# A minibinder across the helices and strands of a Thiothrix elongation factor

The binder covers two adjoining surfaces of a transcription elongation factor from Thiothrix. One is a helical face with nonpolar side chains bordered by charges, and the other is a group of strands and loops. All structures and binding effects here come from computation, and none has been measured.

Target sequence: MINKIALRETMLSLELDKLHTVEANYQEFLQQARVDNTDGYDDDELSHALESSDMAALLDQSIHEYQEKIDRLKAIDFSPRTQVEPGAVVKFKNRHFVISVATNQFECTGESYMGISADAPVYAALQGLEAGDTFDLNGKEVKIQAVY

Starting binder, 76 residues: ELSFKEIVDIYKEFKKETGLKDLKLSSFLDLYEAVNKGEKDVYFPYYLEGGSSIIPSEEEEEDLADVLAKLMIKKR

Co-folded model of the target and the binder:
Amino acid sequence: MINKIALRETMLSLELDKLHTVEANYQEFLQQARVDNTDGYDDDELSHALESSDMAALLDQSIHEYQEKIDRLKAIDFSPRTQVEPGAVVKFKNRHFVISVATNQFECTGESYMGISADAPVYAALQGLEAGDTFDLNGKEVKIQAVY
Amino acid sequence: ELSFKEIVDIYKEFKKETGLKDLKLSSFLDLYEAVNKGEKDVYFPYYLEGGSSIIPSEEEEEDLADVLAKLMIKKR
């Protein structure tokens, strides 16, 4: 059974958890650097040096990426529909895919899902199609079993 | 358990070995988490985000997870 309200909330919660994990890793990075501060930098000097580091840049980028996914999920209309577009759940190859943001596999209300971004090549092949239509996936014709 | 610095080192080596130059850290961390938990039926989020013009086969996705698992073992 497809529950769009629960699906949206589950996806938001999962992305928030990932964001919080990366934020915690950033704080742990900063905290470890304070423990290792043998040169006696004051807090302002140390914070500035760490914020300019390569590790901080990667963490910052990852935080931004998760925030962007959360913003997209909040903006998507998940109401039921019959055409493949953002907010739709598309069933093919007996798997449920949510047109929203890219995710790994997750469970919601007894069903397994994966998120697909509207930027993905697979979405370009799916866009605007309906149940019963076919599309090309890696050179093979695949049938859309359902759209919700 | 690998430290976050070690995970980032694996991310850099993973990009080098796979040729996925535009792989986002967030997409890598999702794959890392799935492989680290031993999850099956992993789809690599990179291809679901539009990071490639080519959609890999299931076999190619399994190969990527195997590359990552081997890199994780090397770091131990």
């Amino acid at each position: 059974m497809i529950n769009k309200i629960a699906l949206r909330e589950t996806m938001l919660s999962l992305e928030l958890d990932k964001l919080h994990t990366v934020e915690a890793n950033y704080q742990e990075f900063l905290q470890q650097a304070r423990v290792d501060n043998t040169d006696g930098y004051d807090d302002d000097e140390l914070s500035h040096a760490l914020e300019s580091s390569d590790m901080a840049a990667l963490l910052d980028q990852s935080i931004h990426e998760y925030q962007e996914k959360i913003d997209r999920l909040k903006a998507i209309d998940f109401s039921p529909r019959t055409q493949v577009e953002p907010g739709a759940v598309v069933k093919f190859k007996n798997r449920h895919f949510v047109i929203s943001v890219a995710t790994n596999q997750f469970e919601c209300t007894g069903e397994s899902y994966m998120g697909i971004s509207a930027d993905a090549p697979v979405y370009a092949a799916l866009q605007g199609l309906e149940a019963g239509d076919t599309f090309d996936l890696n050179g093979k014709e695949v049938k859309i079993q359902a759209v919700y | 358990e690998l430290s976050f610095k070690e995970i980032v080192d694996i991310y850099k080596e993973f990009k080098k070995e796979t040729g996925l130059k535009d792989l986002k850290l967030s997409s890598f961390l999702d794959l890392y988490e799935a492989v680290n938990k031993g999850e099956k039926d992993v789809y690599f989020p990179y291809y679901l985000e539009g990071g490639s013009s080519i959609i890999p086969s299931e076999e190619e996705e399994e190969d990527l997870a195997d590359v990552l698992a081997k890199l994780m073992i090397k770091k131990r």

At the start, the binder's first two helices lie against the target's helical face, around M55, L58, L59 and E65. Binder residues between 43 and 56 reach the strands and loops, from the target's R95 to N138. Each mutant is built on the best design so far and compared with it.

## The binder's loops and first helix

The first mutant changes S to G at position 53 and I to L at position 55, and predicted affinity holds level. Binder residue 53 only grazes the target's P121 either way. The loop leucine at 55 meets target L137 instead of P121, V122 and N138, apparently an even trade. Neither edit is kept.

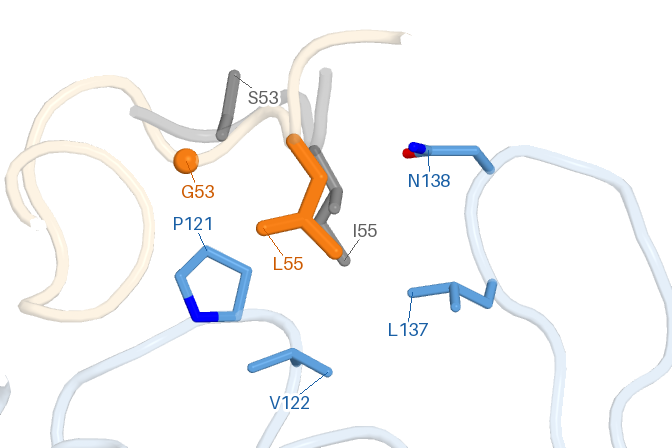
Binder edits I55L and S53G near target P121, V122, L137 and N138, with old side chains gray, new ones orange and target residues blue. Throughout, dashed lines are the polar contacts of just the one model drawn; some don't hold up in repeat predictions, and the text doesn't count them.

F to L at position 4, L to G at 29, V to Q at 42 and P to D at 45 together rank about the same. Leucine preserves the first helix's packing against target N25 and L59, and the other replaced residues had little contact to lose. The binder shifts, giving up a backbone hydrogen bond to target S117, and the edits are dropped.

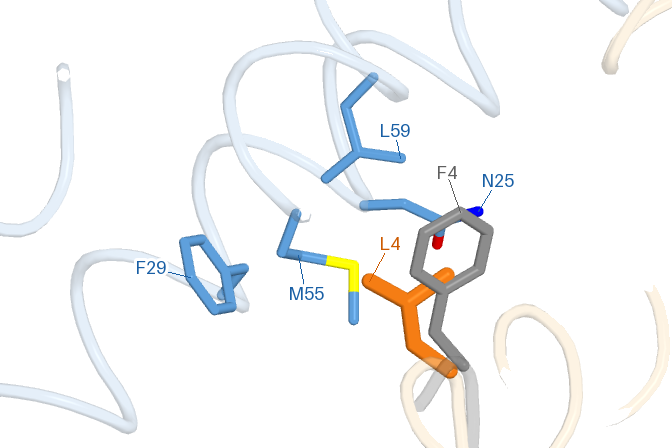
Binder edit F4L with target N25, F29, M55 and L59.

P to V at position 45, on its own, is predicted to boost binding. The proline only brushed the target, whereas valine rests against its A102, T103 and N104. A small branched side chain probably fits this loop more closely, although binder Y43 leaves target F97. V45 is carried forward.

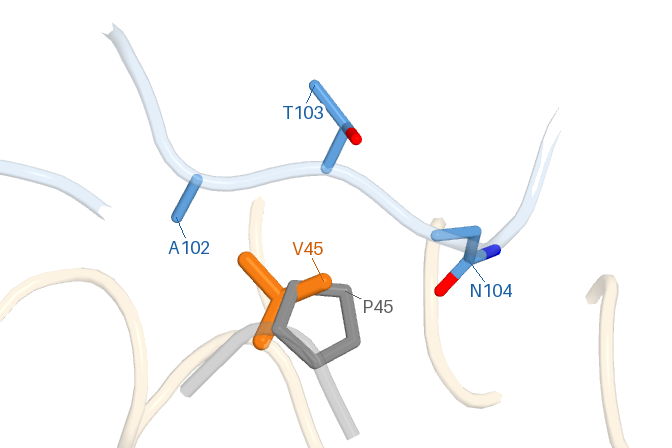
Binder edit P45V beside target A102, T103 and N104.

With K to I at position 5, predicted affinity stays much as it is. Both side chains lie against target M55 from the first helix, suggesting that lysine's carbon chain already does what isoleucine can. Lysine stays.

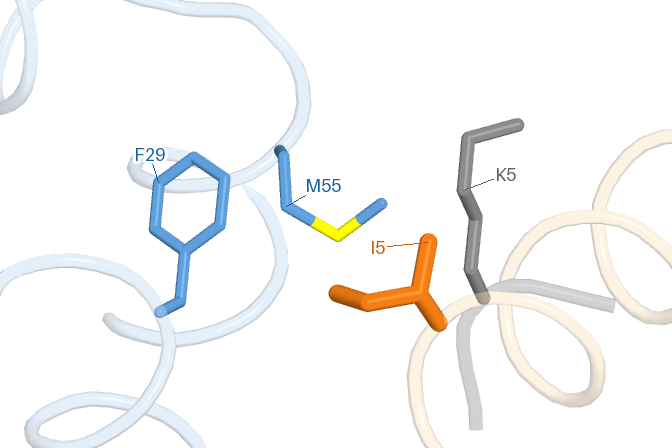
Binder edit K5I with target F29 and M55.

## The second helix and the loop that follows it

A mutant with F to M at position 4, S to T at 26, S to A at 53 and I to T at 55 ranks better. In the second helix, threonine retains the hydrogen bond to target E65 and adds packing against S62. Methionine still covers target N25 and L59, A53 stays marginal, and T55 makes less contact than isoleucine did. The binder also moves, pairing its K12 with target D54. No single edit can take the credit, and all four are kept.

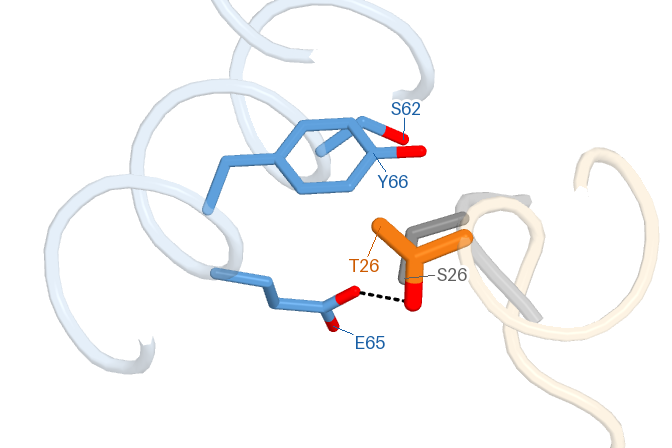
Binder edit S26T against target S62, E65 and Y66.

Predicted affinity falls sharply with M to E at position 4, L to N at 25, A to K at 34 and E to K at 58. No reliable placement of the binder emerges. The edits remove nonpolar groups that met target L59 and L58, and reverse the charge that paired with target K93. Any of these could contribute, and the mutant is set aside.

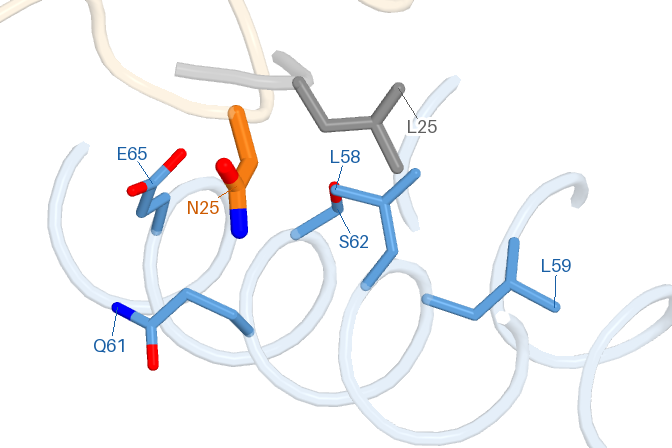
Binder edit L25N with target L58, L59, Q61, S62 and E65.

Y to P at position 43 raises predicted affinity. This loop tyrosine hydrogen-bonded to target R95 and lay against M114, while proline hardly reaches the target, so local contacts do not explain the gain. Proline may stiffen the loop in a useful shape: the binder resettles, bringing its M4 and K5 onto target F29 and its K24 into a salt bridge with E65. P43 joins the best design so far.

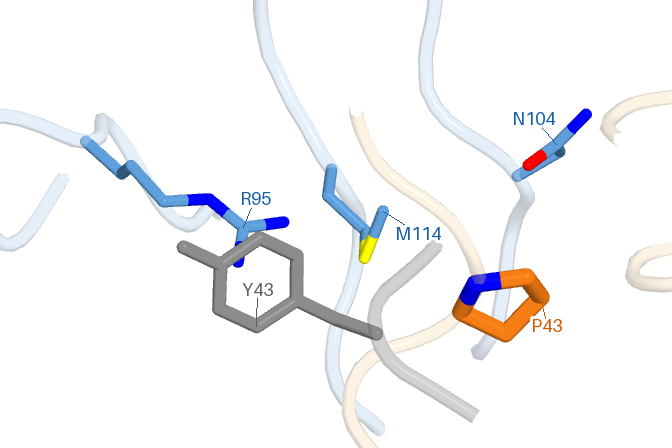
Binder edit Y43P near target R95, N104 and M114.

## Around the target's L58 and N138

L to K at position 25 is predicted to diminish binding greatly. From the second helix, lysine still touches target L58 and adds a hydrogen bond to Q61, but binder M4 and K5 both leave target F29. The likely cost is a charge placed in a nonpolar contact, which the new bond cannot repay. Leucine is retained.

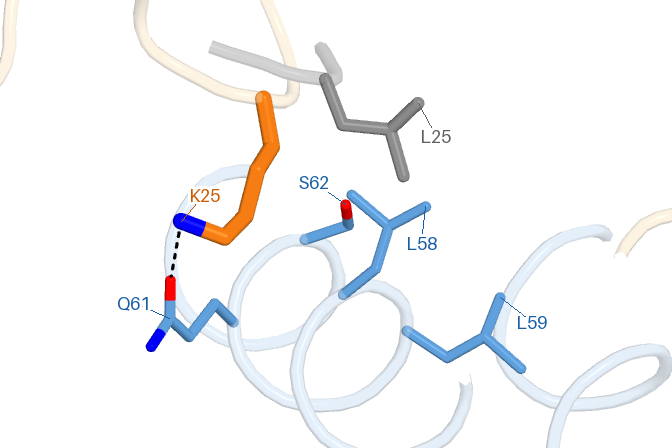
Binder edit L25K with target L58, L59, Q61 and S62.

The mutant with P to H at position 56 ranks worse. Either loop residue only skims target N138, yet the binder shifts and its M4 and K5 lose target F29. Proline may matter for the binder's shape more than for direct contact, and it stays.

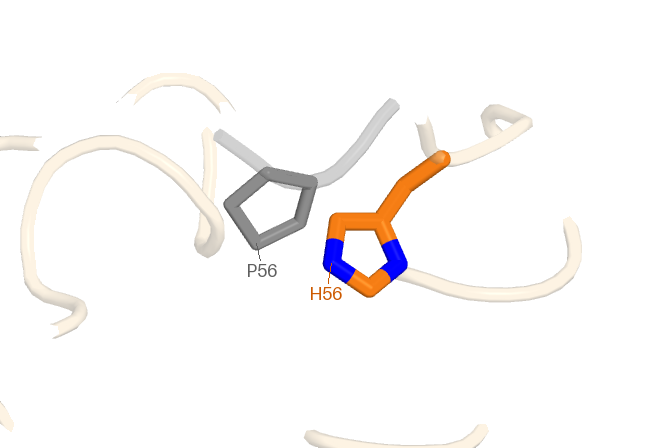
Binder edit P56H, with no target residue near enough to draw.

Predicted affinity falls with L to Y at position 25. Tyrosine also meets target L58, but binder K5 loses F29 and binder D30 loses T103. Together with the lysine result, this suggests a site suited to leucine's compact, wholly nonpolar side chain. The edit is discarded.

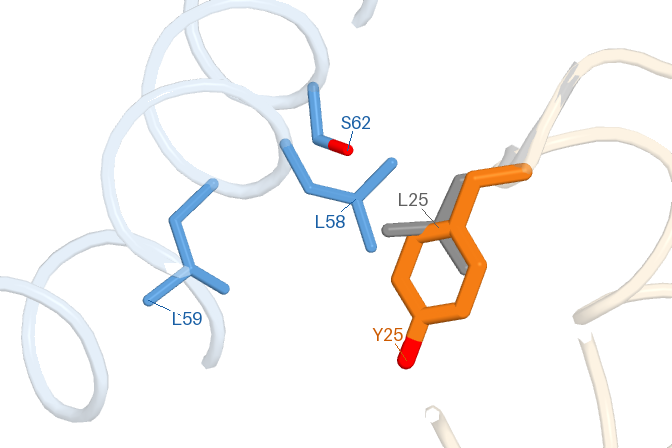
Binder edit L25Y with target L58, L59 and S62.

## The target's strands and neighboring charges

D to R at position 30, E to D at 33, D to E at 41 and P to D at 43 are together predicted to weaken binding. Arginine gains contact with the target's A102 and a hydrogen bond to its T103 backbone, but forfeits aspartate's salt bridge to target K18 and brings positive charge near K69. Binder E41 loses the salt bridge to target R95, while D33 and D43 make little contact. Poorer charge matching is a plausible cause, though the binder also moves. None is kept.

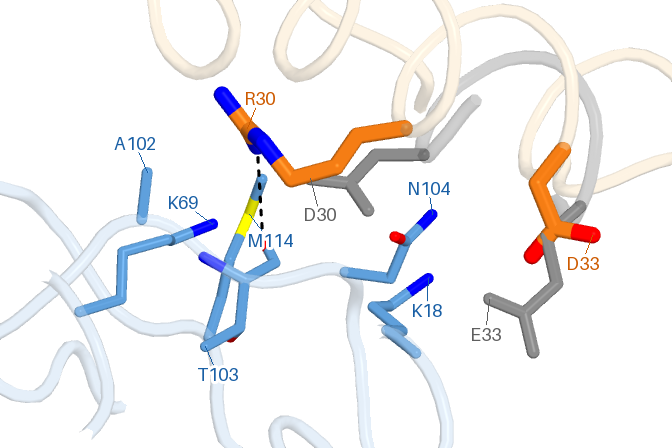
Binder edits D30R and E33D with target K18, K69, A102, T103, N104 and M114.

Changing F to I at position 44 and P to T at 56 lowers the ranking. The binder's phenylalanine nestled among target F92, F97, I116, V122 and L137, whereas isoleucine finds no lasting contact in the shifted complex. This hydrophobic cluster probably suits a large ring, but the lost proline could also be responsible. Both edits are dropped.

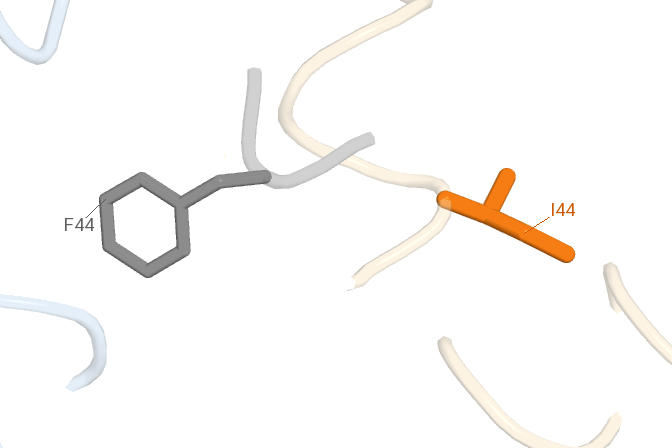
Binder edit F44I, with the old binder laid onto the new pose and no target residue near enough to draw.

## The helical face and the binder's strands

Predicted affinity rises with D to E at position 9 and T to L at 26. Binder D9 sat close to the like-charged target E51, and glutamate instead brushes M55. Leucine gives up threonine's hydrogen bond to target E65 but still packs against E65 and Y66, while binder D30 gains a salt bridge to K69. Less repulsion, better nonpolar packing or both may be at work. Both edits are carried forward.

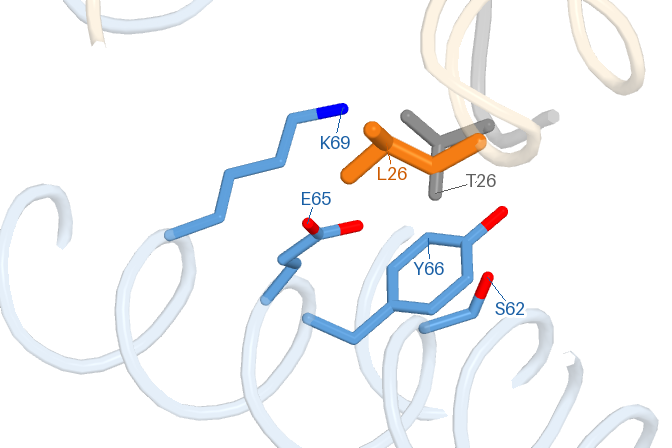
Binder edit T26L against target S62, E65, Y66 and K69.

K to R at position 5 leaves the ranking essentially unchanged. Arginine keeps target F29 and the salt bridge to E51, and adds hydrogen bonds to Q32, H48 and S52. Such bonds may gain little over bonds to water, and binder V8 loses target L58. Lysine remains.

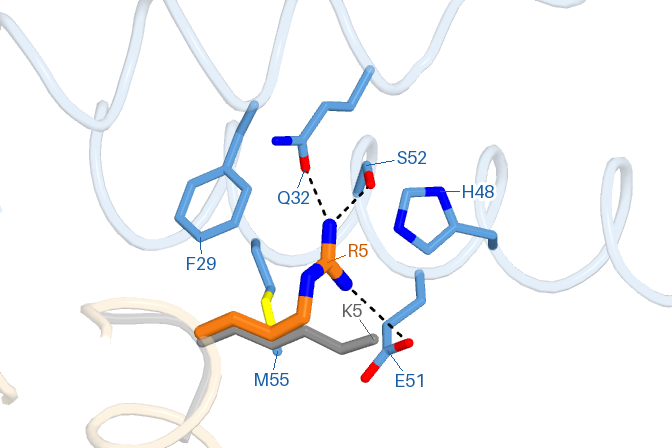
Binder edit K5R with target F29, Q32, H48, E51, S52 and M55.

The combination of K to E at position 5, L to Q at 25, E to D at 49 and A to W at 53 ranks far worse. The complex is too uncertain to read contacts from. Judging by the earlier structure, binder E5 would face target E51, Q25 would put a polar group on L58, and W53 could crowd D119 and A120. D49 also shortens the side chain that bonded to target Q61. The causes cannot be separated, and the mutant is abandoned.

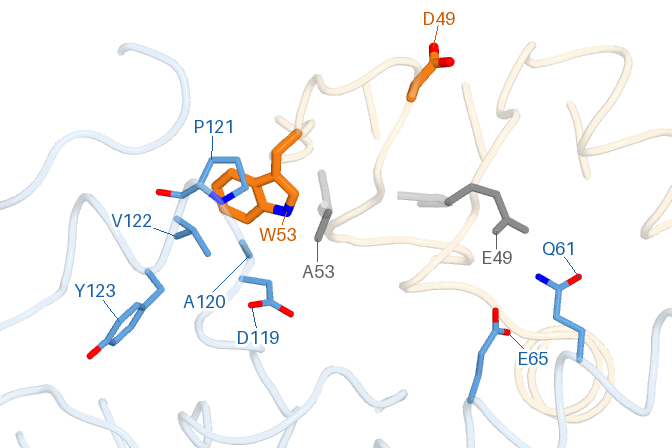
Binder edits A53W and E49D laid onto the earlier design's pose, with target Q61, E65 and D119 through Y123.

Restoring M to F at position 4 makes no clear difference to predicted affinity. Phenylalanine keeps target N25 and L59 but not F29, and binder K5 loses F29 and E51. Those particular contacts therefore seem dispensable here. Methionine stays.

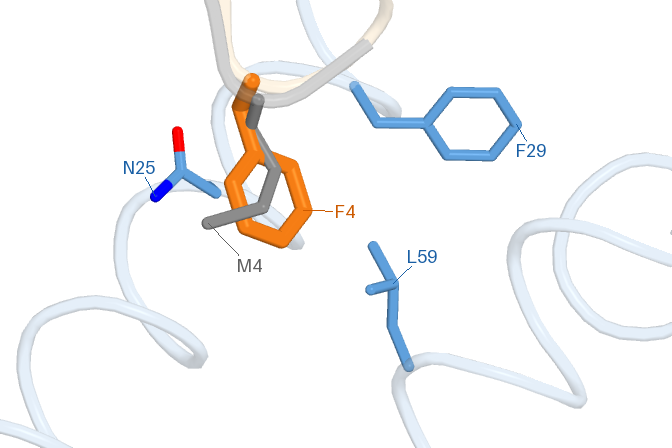
Binder edit M4F with target N25, F29 and L59.

E to K at position 9, K to T at 24, F to L at 44 and Y to K at 47 cause a large fall in predicted affinity. Binder L44 leaves the hydrophobic cluster, and K47 loses tyrosine's packing on target K69, A102 and S117 and its hydrogen bond to the A102 backbone. Binder T24 cannot form the salt bridge to target E65, and K9 makes no stable contact. Losing both aromatic rings is a likely but unisolated cause. The edits are not kept.

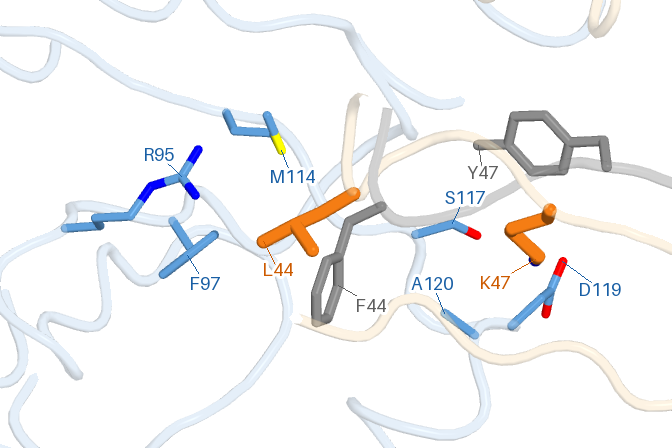
Binder edits Y47K and F44L, with the old binder laid onto the new pose, near target R95, F97, M114, S117, D119 and A120.

## The whole interface

The best design overall carries M4, E9, L26, P43, V45, A53 and T55 in place of the starting residues. It ranks far better than the start, and its interface is predicted with confidence.

Final binder: ELSMKEIVEIYKEFKKETGLKDLKLLSFLDLYEAVNKGEKDVPFVYYLEGGSAITPSEEEEEDLADVLAKLMIKKR

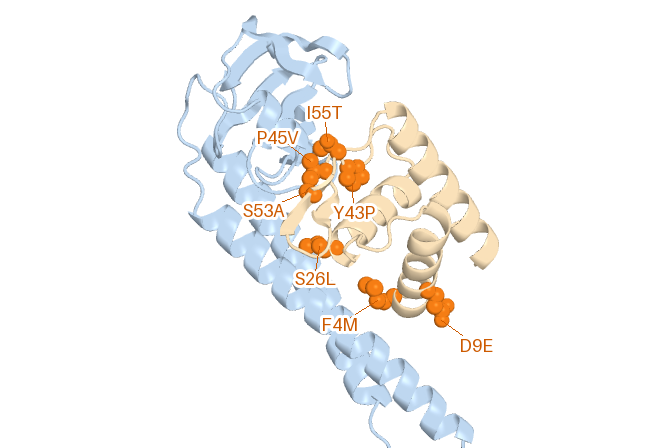
The final complex, with the target pale blue, the binder pale orange and side chains that differ from the start as orange spheres.

On the helical face, the predictions favor leucine at binder position 25 against target L58, and a sizeable nonpolar residue at 4 against N25 and L59. Leucine at 26, against target E65 and Y66, is favored together with glutamate at 9. Position 5 tolerates lysine, isoleucine or arginine.

On the strands and loops, they favor valine at binder position 45 near target A102, and prolines at 43 and 56, probably for shape. Phenylalanine at 44 in the hydrophobic cluster and tyrosine at 47 by target A102 also look important, though neither is edited alone.

The favored design matches charges too, pairing binder K24 with target E65, D30 with K18 and K69, D41 with R95, and E58 with K93. The support for these pairs comes from mutants with several edits.

The predictions argue most directly against lysine or tyrosine at binder position 25 and histidine at 56. They also caution against replacing the rings at 44 and 47, reversing paired charges, or assuming that an extra hydrogen bond will improve binding.